# Fitting a minibinder to the chloroplast ATP synthase epsilon chain

A site made largely of β-strands poses an awkward chemical problem. This one, on the epsilon chain of chloroplast ATP synthase from Streptophyta, mixes aliphatic, aromatic and charged side chains. A helical binder has to shield nonpolar surface from water without stranding charges or crowding its own helices.

Target sequence: MSFQVRIIAPNGIIWDSEAEEIILSTNTGKIGVLTNHTSLLTGLDIGTIRIRALNNQWNTLALMSGFAVIKDNVATIIVSEAENGANIKSEEAQTQLEEAKSYFNTAKGTKNEVEANLAVKRAETRLKASQNL

Starting binder, 94 residues: DELEEIEKEAERYFRDPKDLKELEKFIDKYFKNPETAELLKEIAKAKKEAGAISEKLKNAVILFILILFRYPDEENWEYLKEFGEALLEEIKEQ

Predicted complex (target, then binder):
Amino acid sequence: MSFQVRIIAPNGIIWDSEAEEIILSTNTGKIGVLTNHTSLLTGLDIGTIRIRALNNQWNTLALMSGFAVIKDNVATIIVSEAENGANIKSEEAQTQLEEAKSYFNTAKGTKNEVEANLAVKRAETRLKASQNL
Amino acid sequence: DELEEIEKEAERYFRDPKDLKELEKFIDKYFKNPETAELLKEIAKAKKEAGAISEKLKNAVILFILILFRYPDEENWEYLKEFGEALLEEIKEQ
């Protein structure tokens, strides 16, 4: 059994495929969605979405922030930014994470701390997506 | 650019919902599809009737508006319409 998953950002449709399961990163934790899930509107934190395709393969995307509506076997996800992990080079993502951590170390205790922490979260998420985790 | 203007105007109206008619004029200016414009006007009316809504719900509506502006394609309207109707129902439950 499957349901449609569509991930939409201001710059286009990032994902549009059937899935057997998705795992969303919400502000209260991760939730799993299967076919016939009850209606749901939820906020999404900076984090991954994991999508199990009909061939039992997992795909992982990096999502910045957004919202998901699940209804009538359709998951519609709108986000400010999304990247398919398959399009992220792990070596570049690892380098970007180290740079974000270095920036955070210098920004800690300053007015820039919140911005620097978000940069680390973004880079961690992109690295996880690139590794299909 | 127009996305920045739309985002700023949407935040302004949701933060301070003083004039529904001005918001409706704004909607008509930027959203020419009648179904899109009507849904956004219904959301605006529901927000005014509800008063305060959560910051999450406000941010969801603003992001929805930005996507509708950039992506008015008929092919995607069914999904965007359902998303918008879910937002409207949530606002009314406030």

All structures and binding outcomes here are computed, and none is measured in an assay. Each design modifies the baseline, the best binder so far.

## K56R, L63K, Y71F and F83L

Binder Lys56 rests on target Phe67, Leu63 on target Pro10, Ile78 and Val79, and Tyr71 on target Gly12. Binder Phe83 covers target Phe67, Val69, Thr76 and Ile78. With these four changes, predicted affinity falls, and the baseline stands.

The binder shifts: its Lys63 pairs with target Asp45, Phe71 reaches target Ile8 through Pro10, and Arg56 makes only faint contact. Binder Leu83 keeps the old partners. Trading nonpolar packing for a salt bridge at 63 may be costly, though no change is isolated.

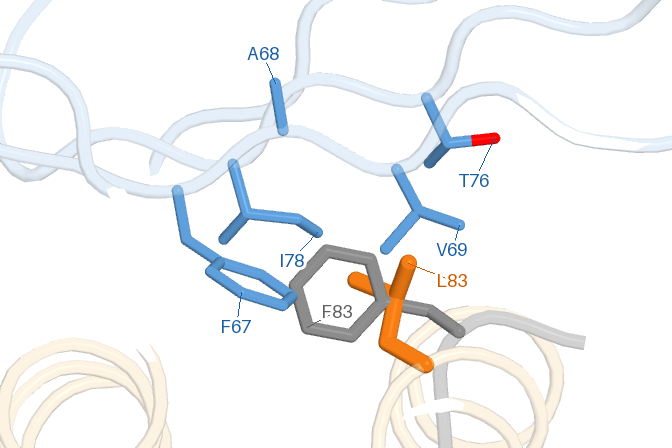
F83L beside target Phe67, Val69, Thr76 and Ile78, with the old side chain gray, the new one orange and target residues blue. These views use one predicted model apiece and draw its polar contacts as dashes; the text follows the consensus of the predictions, so the two can differ.

## F64L, I67F, R70Y and L80V

Binder Ile67 nestles against target Ile8, Ala9, Pro10 and Ile78, while Phe64, Arg70 and Leu80 graze target Ile78, Pro10 and Ile8, respectively. Owing to these changes, the modelled complex weakens greatly, and they are dropped.

No reliable arrangement emerges. A ring at binder position 67 may be too bulky, but any of the four could contribute.

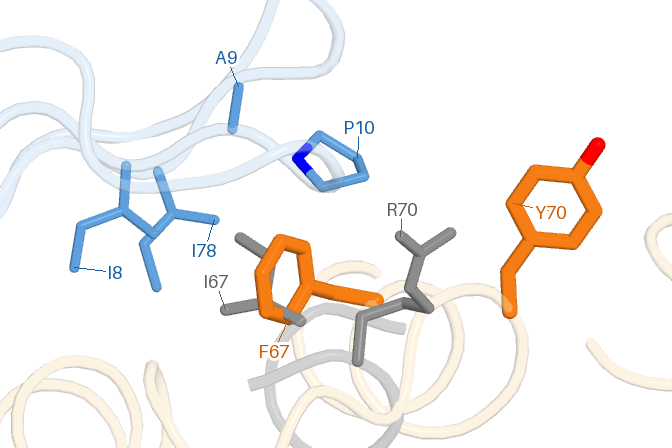
I67F and R70Y near target Ile8, Ala9, Pro10 and Ile78.

## K56G, A60F, I67L and L87M

Binder Lys56 and Ala60 both meet target Phe67, Ile67 lies by target Pro10, and Leu87 has no consistent partner. If these changes are applied, binding is expected to go down sharply, so none is kept.

The binder's placement is again uncertain. Glycine may loosen its helix, or phenylalanine may crowd the interface.

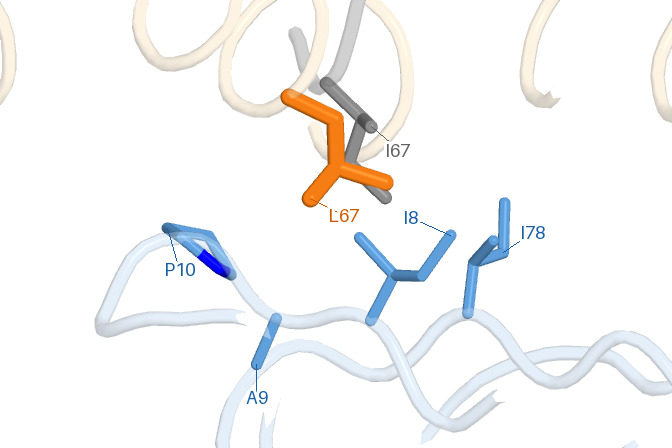
I67L near target Ile8, Ala9, Pro10 and Ile78.

## K56F

Lys56, on the binder's fourth helix, leans against target Phe67. Predicted affinity following K56F turns out higher, and this becomes the baseline.

The ring keeps that contact and adds target Leu41, Thr42 and Gly43, probably burying more nonpolar surface than the flexible lysine. Binder Leu63 also gains target Phe67.

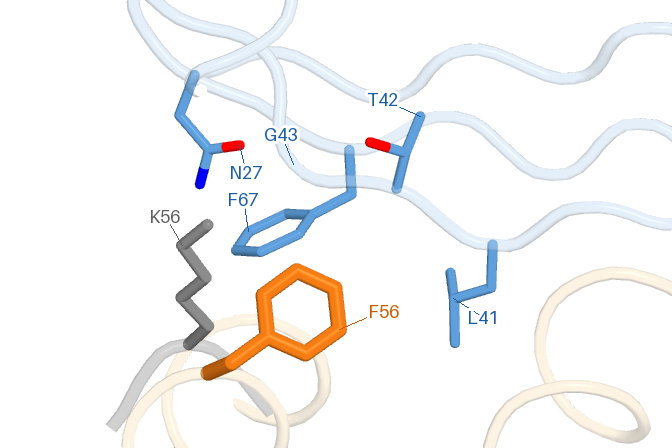
K56F among target Leu41, Thr42, Gly43 and Phe67.

## N59D, L63V, Y71F and L80Y

Binder Asn59 and Tyr71 skim target Phe67 and Ile13, respectively. Leu63 contacts target Phe67, Ile78 and Val79, and Leu80 contacts target Ile8. In this binder, the four changes greatly reduce predicted binding and are discarded.

The complex has no dependable geometry. Reshaping two contacting leucines may spoil the fit.

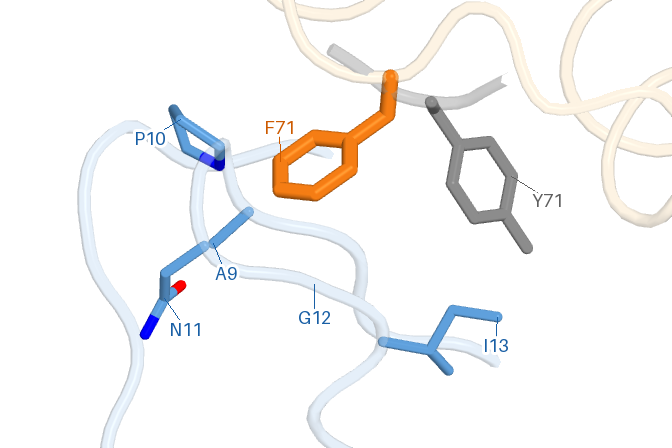
Y71F beside the target's Ala9 to Ile13 stretch.

## A60N

Binder Ala60 sits against target Phe67. With A60N, predicted affinity falls steeply, and the baseline keeps alanine.

Asparagine adds target Gly66, but binder Phe56 loses target Leu41 and Thr42, and Leu63 loses target Phe67. The larger side chain seems to disturb this particular arrangement of neighbors.

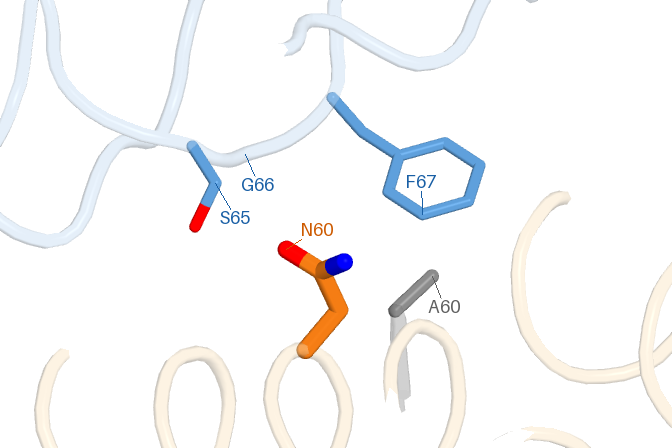
A60N beside target Ser65, Gly66 and Phe67.

## L57M

Binder Leu57 only brushes target Leu41. After L57M, the modelled complex stays about as strong as before, and leucine remains.

Methionine makes the same glancing contact, as one might expect of a similar side chain at the rim.

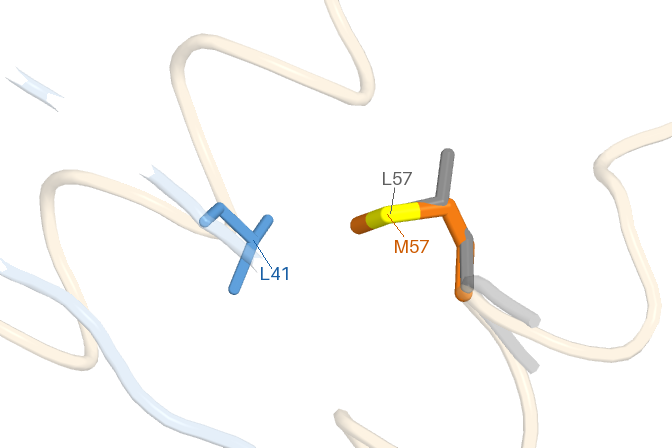
L57M near target Leu41.

## Y79H

Tyr79, on the binder's fifth helix, lies against target Arg6 and Ile8. If Y79H is applied, predicted binding stays roughly flat, so the baseline holds.

Histidine keeps target Arg6 and exchanges Ile8 for Ile13. Either ring can apparently lie along the arginine.

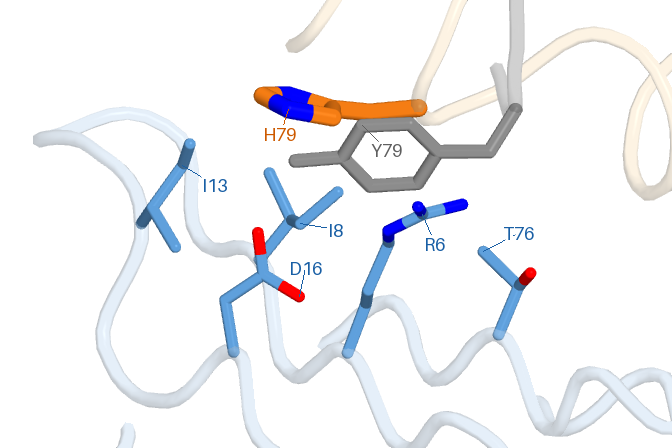
Y79H near target Arg6, Ile8 and Ile13.

## L63Q, Y79F, E82V and F83H

Binder Leu63 and Phe83 share target Phe67 and Ile78, Tyr79 meets target Arg6 and Ile8, and Glu82 sits near the like-charged target Asp72. Predicted affinity following these changes turns out far lower, and all are rejected.

No convincing complex forms. Polar groups at binder positions 63 and 83 may shed water without finding replacement hydrogen bonds.

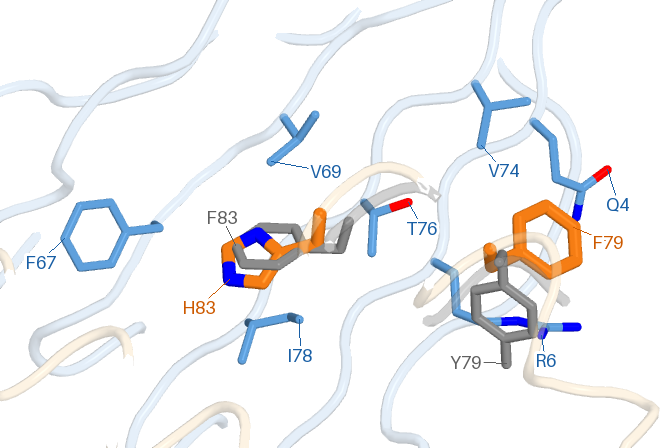
F83H and Y79F over target Arg6, Phe67, Val69, Thr76 and Ile78.

## F56M, F64Y, F83L and E90Q

Binder Phe56 covers target Leu41 through Gly43 and Phe67, while Phe64 grazes target Ile78. Binder Phe83 spans target Phe67 through Val69, Thr76 and Ile78, and Glu90 touches target Leu41. In this binder, the changes sharply reduce predicted binding and are set aside.

Binder Met56 retains only target Thr42 and Gly43, Leu83 loses target Ala68, and Leu80 loses target Ile8. Tyr64 and Gln90 keep their predecessors' contacts. Several small packing losses may add up.

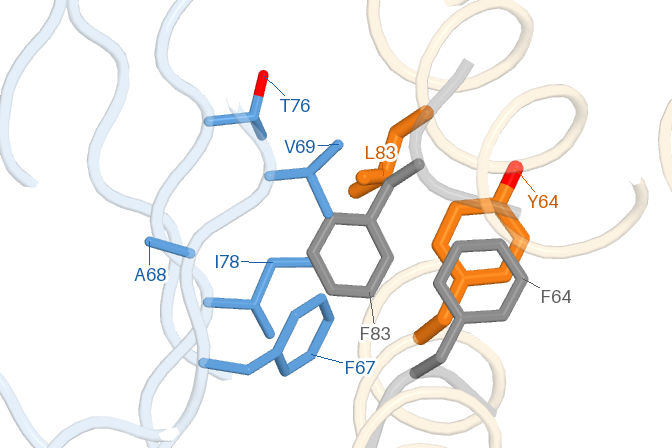
F83L and F64Y near target Phe67, Val69, Thr76 and Ile78.

## L80F

Binder Leu80 rests against target Ile8. With L80F, predicted affinity falls, and leucine stays.

The ring still meets target Ile8, but binder Phe64 gains target Ile78 and Phe83 loses target Ala68. The extra bulk probably nudges its neighbors.

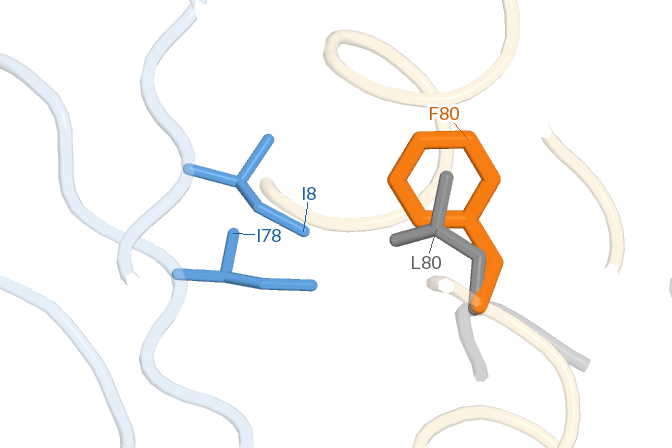
L80F beside target Ile8 and Ile78.

## N76Q, Y79F, L80F and E89Q

Binder Asn76 and Glu89 lightly touch target Ile13 and Lys71, respectively. Tyr79 and Leu80 share target Ile8, with Tyr79 also on target Arg6. Owing to these changes, the modelled complex weakens greatly, leaving the baseline in place.

Binder Gln76 settles on target Ile13, Phe79 adds target Thr76, Phe80 keeps target Ile8, and Gln89 loses contact. L80F, unfavorable alone, may contribute, but the contacts do not explain so large a drop.

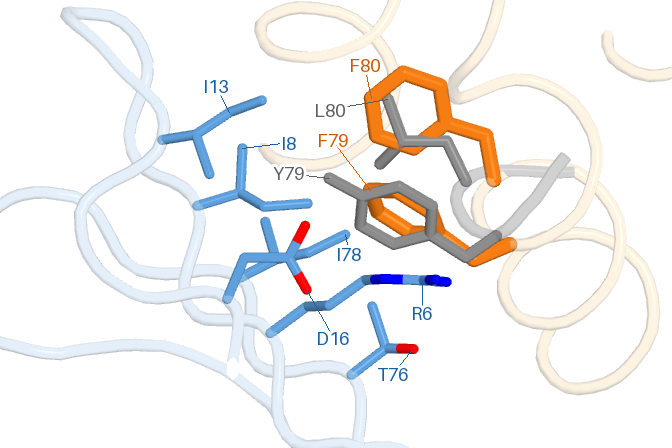
Y79F and L80F near target Arg6, Ile8, Thr76 and Ile78.

## L80G

The baseline still has Leu80 against target Ile8. If L80G is applied, binding is expected to go down steeply, so it is not adopted.

Glycine hardly reaches target Ile8. It likely leaves a cavity and makes the binder's helix less stable.

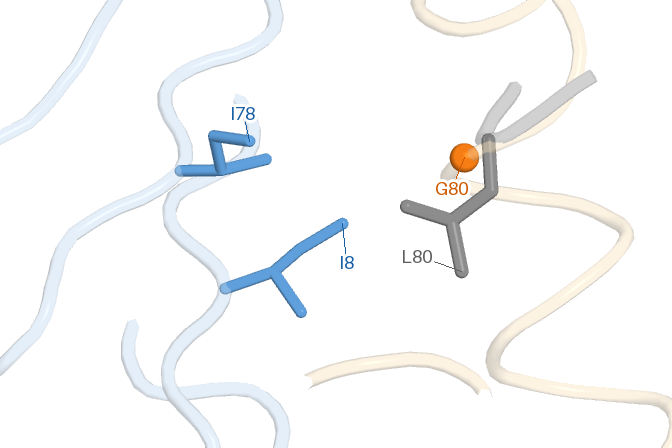
L80G beside target Ile8 and Ile78.

## F56Y, A60N, E78K and F83A

Binder Phe56, Ala60 and Phe83 all meet target Phe67. Phe56 also covers target Leu41 through Gly43, and Phe83 reaches target Ala68, Val69, Thr76 and Ile78. Binder Glu78 has no regular partner. Predicted affinity following these changes turns out far higher, and all four enter the baseline.

Binder Tyr56 keeps only target Gly43, Ala83 keeps only target Phe67, Asn60 adds target Gly66, and Lys78 stays uninvolved. Elsewhere, binder Leu63 trades target Phe67 for Pro10 and Ser80, while Phe64 gains target Phe67.

Removing the ring at 83 may let the helices settle differently, though no single change can take credit. A60N was very unfavorable alone, so its effect appears to depend on context.

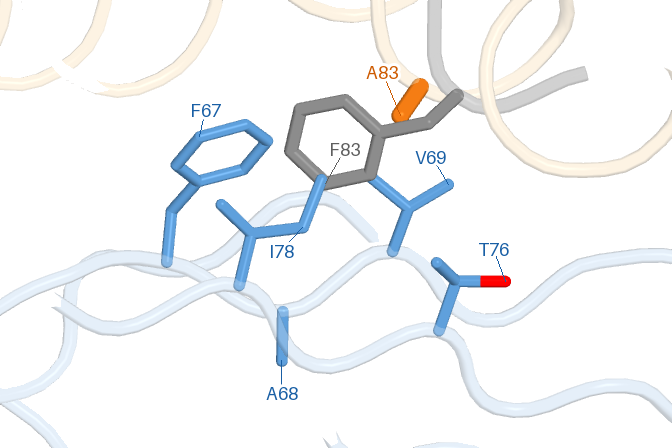
F83A facing target Phe67, Val69, Thr76 and Ile78.

## Y56S, N60R, F64I and L80I

Binder Tyr56 touches target Gly43, Asn60 target Gly66 and Phe67, and Phe64 target Phe67 and Ile78. Binder Leu80 skims target Ile8 and Ile78. In this binder, the changes greatly reduce predicted binding, and none survives.

Binder Ser56 loses contact, Arg60 keeps only target Phe67, Ile64 keeps only target Ile78, and Ile80 meets target Ile8. Binder Ala86 and Glu90 lose target Val69 and Leu41, suggesting that the fifth helix sits less well.

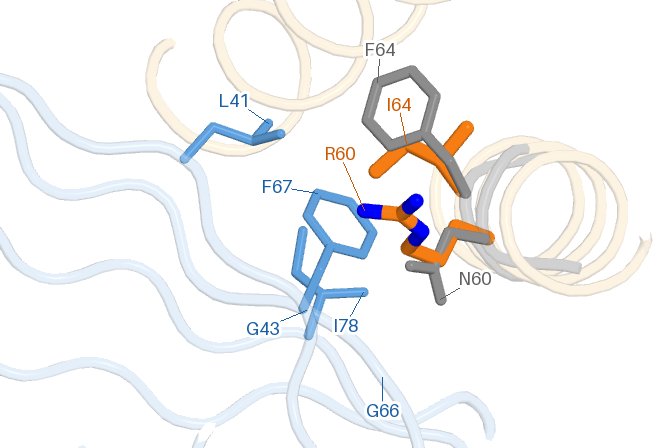
N60R and F64I near target Gly66, Phe67 and Ile78.

## L80V

Binder Leu80 makes only light contact with target Ile8 and Ile78. With L80V, predicted affinity falls sharply, and leucine is retained.

Valine loses touch with the target. Binder Phe64 also loses target Phe67 and Ile78, and Tyr71 loses a hydrogen bond to the backbone of target Ala9. Leucine's shape probably supports its neighbors, so light contact can conceal an important role.

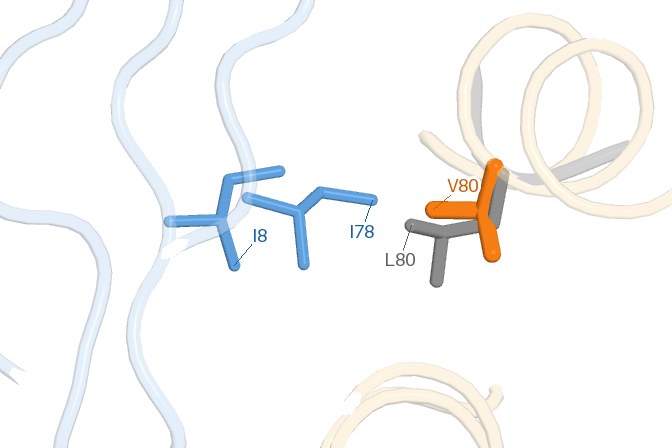
L80V near target Ile8 and Ile78.

## L3M, L63I, Y79H and E90Q

Binder Leu3 grazes target Pro10, while Leu63 contacts target Pro10 and Ile78 through Ser80. Binder Tyr79 meets target Arg6 and Val74, and Glu90 meets target Leu41. Owing to these changes, the modelled complex weakens greatly, and the baseline stands.

Binder His79 gains a hydrogen bond to target Arg6 and Gln90 keeps its partner, but Met3 loses contact and Ile63 loses target Ile78. Binder Phe64 and Tyr71 suffer the same losses as with L80V. Branching close to the backbone at 63 may disturb the packing.

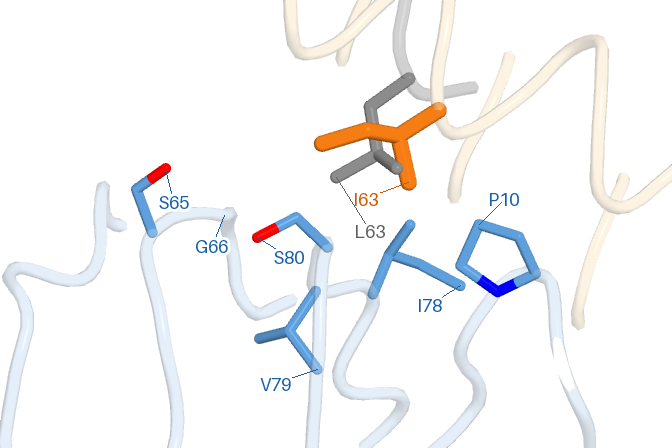
L63I among target Pro10, Ile78, Val79 and Ser80.

## E82W

Binder Glu82 lies near target Asp72, another negative charge. If E82W is applied, predicted binding stays about flat, and glutamate remains.

Tryptophan lies along target Lys71, Asp72 and Val74. Neither this packing nor removing the repulsion seems to matter much, perhaps because water screens this edge.

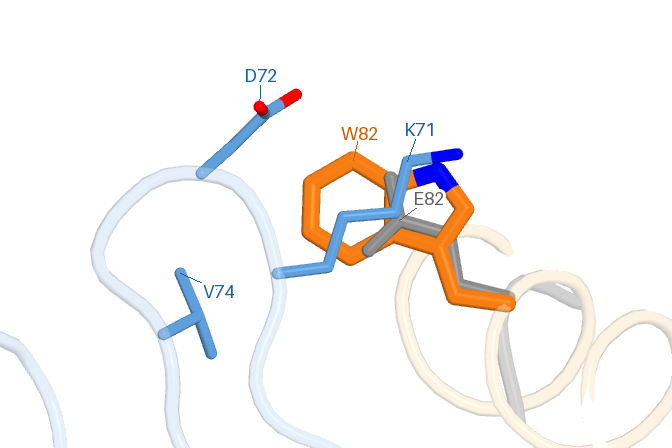
E82W beside target Lys71, Asp72 and Val74.

## T36I, Y56R, F64L and I67V

Binder Thr36 has no lasting target contact, Tyr56 touches target Gly43, Phe64 meets target Phe67 and Ile78, and Ile67 lies along target Ile8 through Pro10. Predicted affinity following these changes turns out higher, and all four are kept.

Binder Arg56 forms a salt bridge with target Asp45, Val67 adds target Ile78, Leu64 recedes, and Ile36 remains uninvolved. Binder Leu66 gains target Pro10, and Leu80 engages target Ile8 and Ile78 more firmly. The charge pair and smaller side chains may both help, but their effects are not separated.

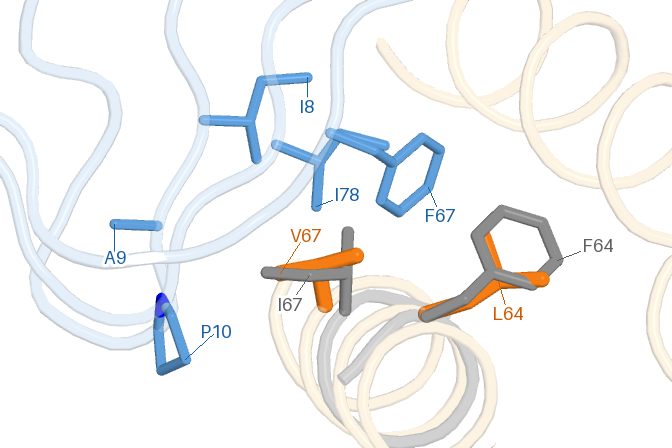
I67V and F64L near target Ile8, Pro10, Phe67 and Ile78.

## What the target wants from a binder

The best design carries T36I, K56R, A60N, F64L, I67V, E78K and F83A. Its interface is confidently modelled, and its predicted binding far exceeds that of the starting binder.

Final sequence: DELEEIEKEAERYFRDPKDLKELEKFIDKYFKNPEIAELLKEIAKAKKEAGAISERLKNNVILLILVLFRYPDEENWKYLKEAGEALLEEIKEQ

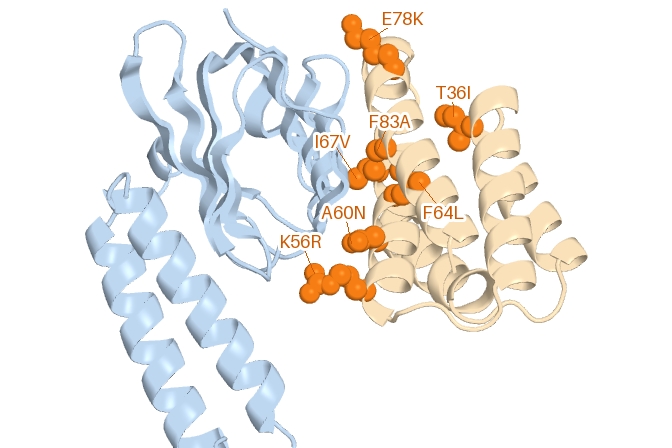
The final complex, with the target pale blue, the binder pale orange and side chains that differ from the start as orange spheres.

The predictions favor a closely fitted aliphatic center, with binder Leu63, Leu66, Val67 and Leu80 over the patch around target Ile8, Pro10 and Ile78. Leucine at 80 has the clearest support, since phenylalanine, glycine and valine each lower predicted binding alone. Every design replacing Leu63 also fares worse, although always with other changes present.

Around target Phe67, the favored combination is compact Asn60 and Ala83 on the binder, with Ala86 and Leu87 extending toward target Leu41. Binder position 56 can use a ring against target Leu41 and Phe67 or, in the final context, arginine against target Asp45.

Polar partners line the edge. Binder Tyr71 hydrogen-bonds to the backbone of target Ala9 and Gly12, Glu75, Asn76 and Tyr79 engage target Arg6, and Glu82 pairs with target Lys71. Binder positions 57, 79 and 82 tolerate the single changes tried.

The predictions argue against resizing Leu80 and, less firmly, against polar groups at 63 or a bulky ring at 67. They also caution against transferring a change without its neighbors, as A60N shows.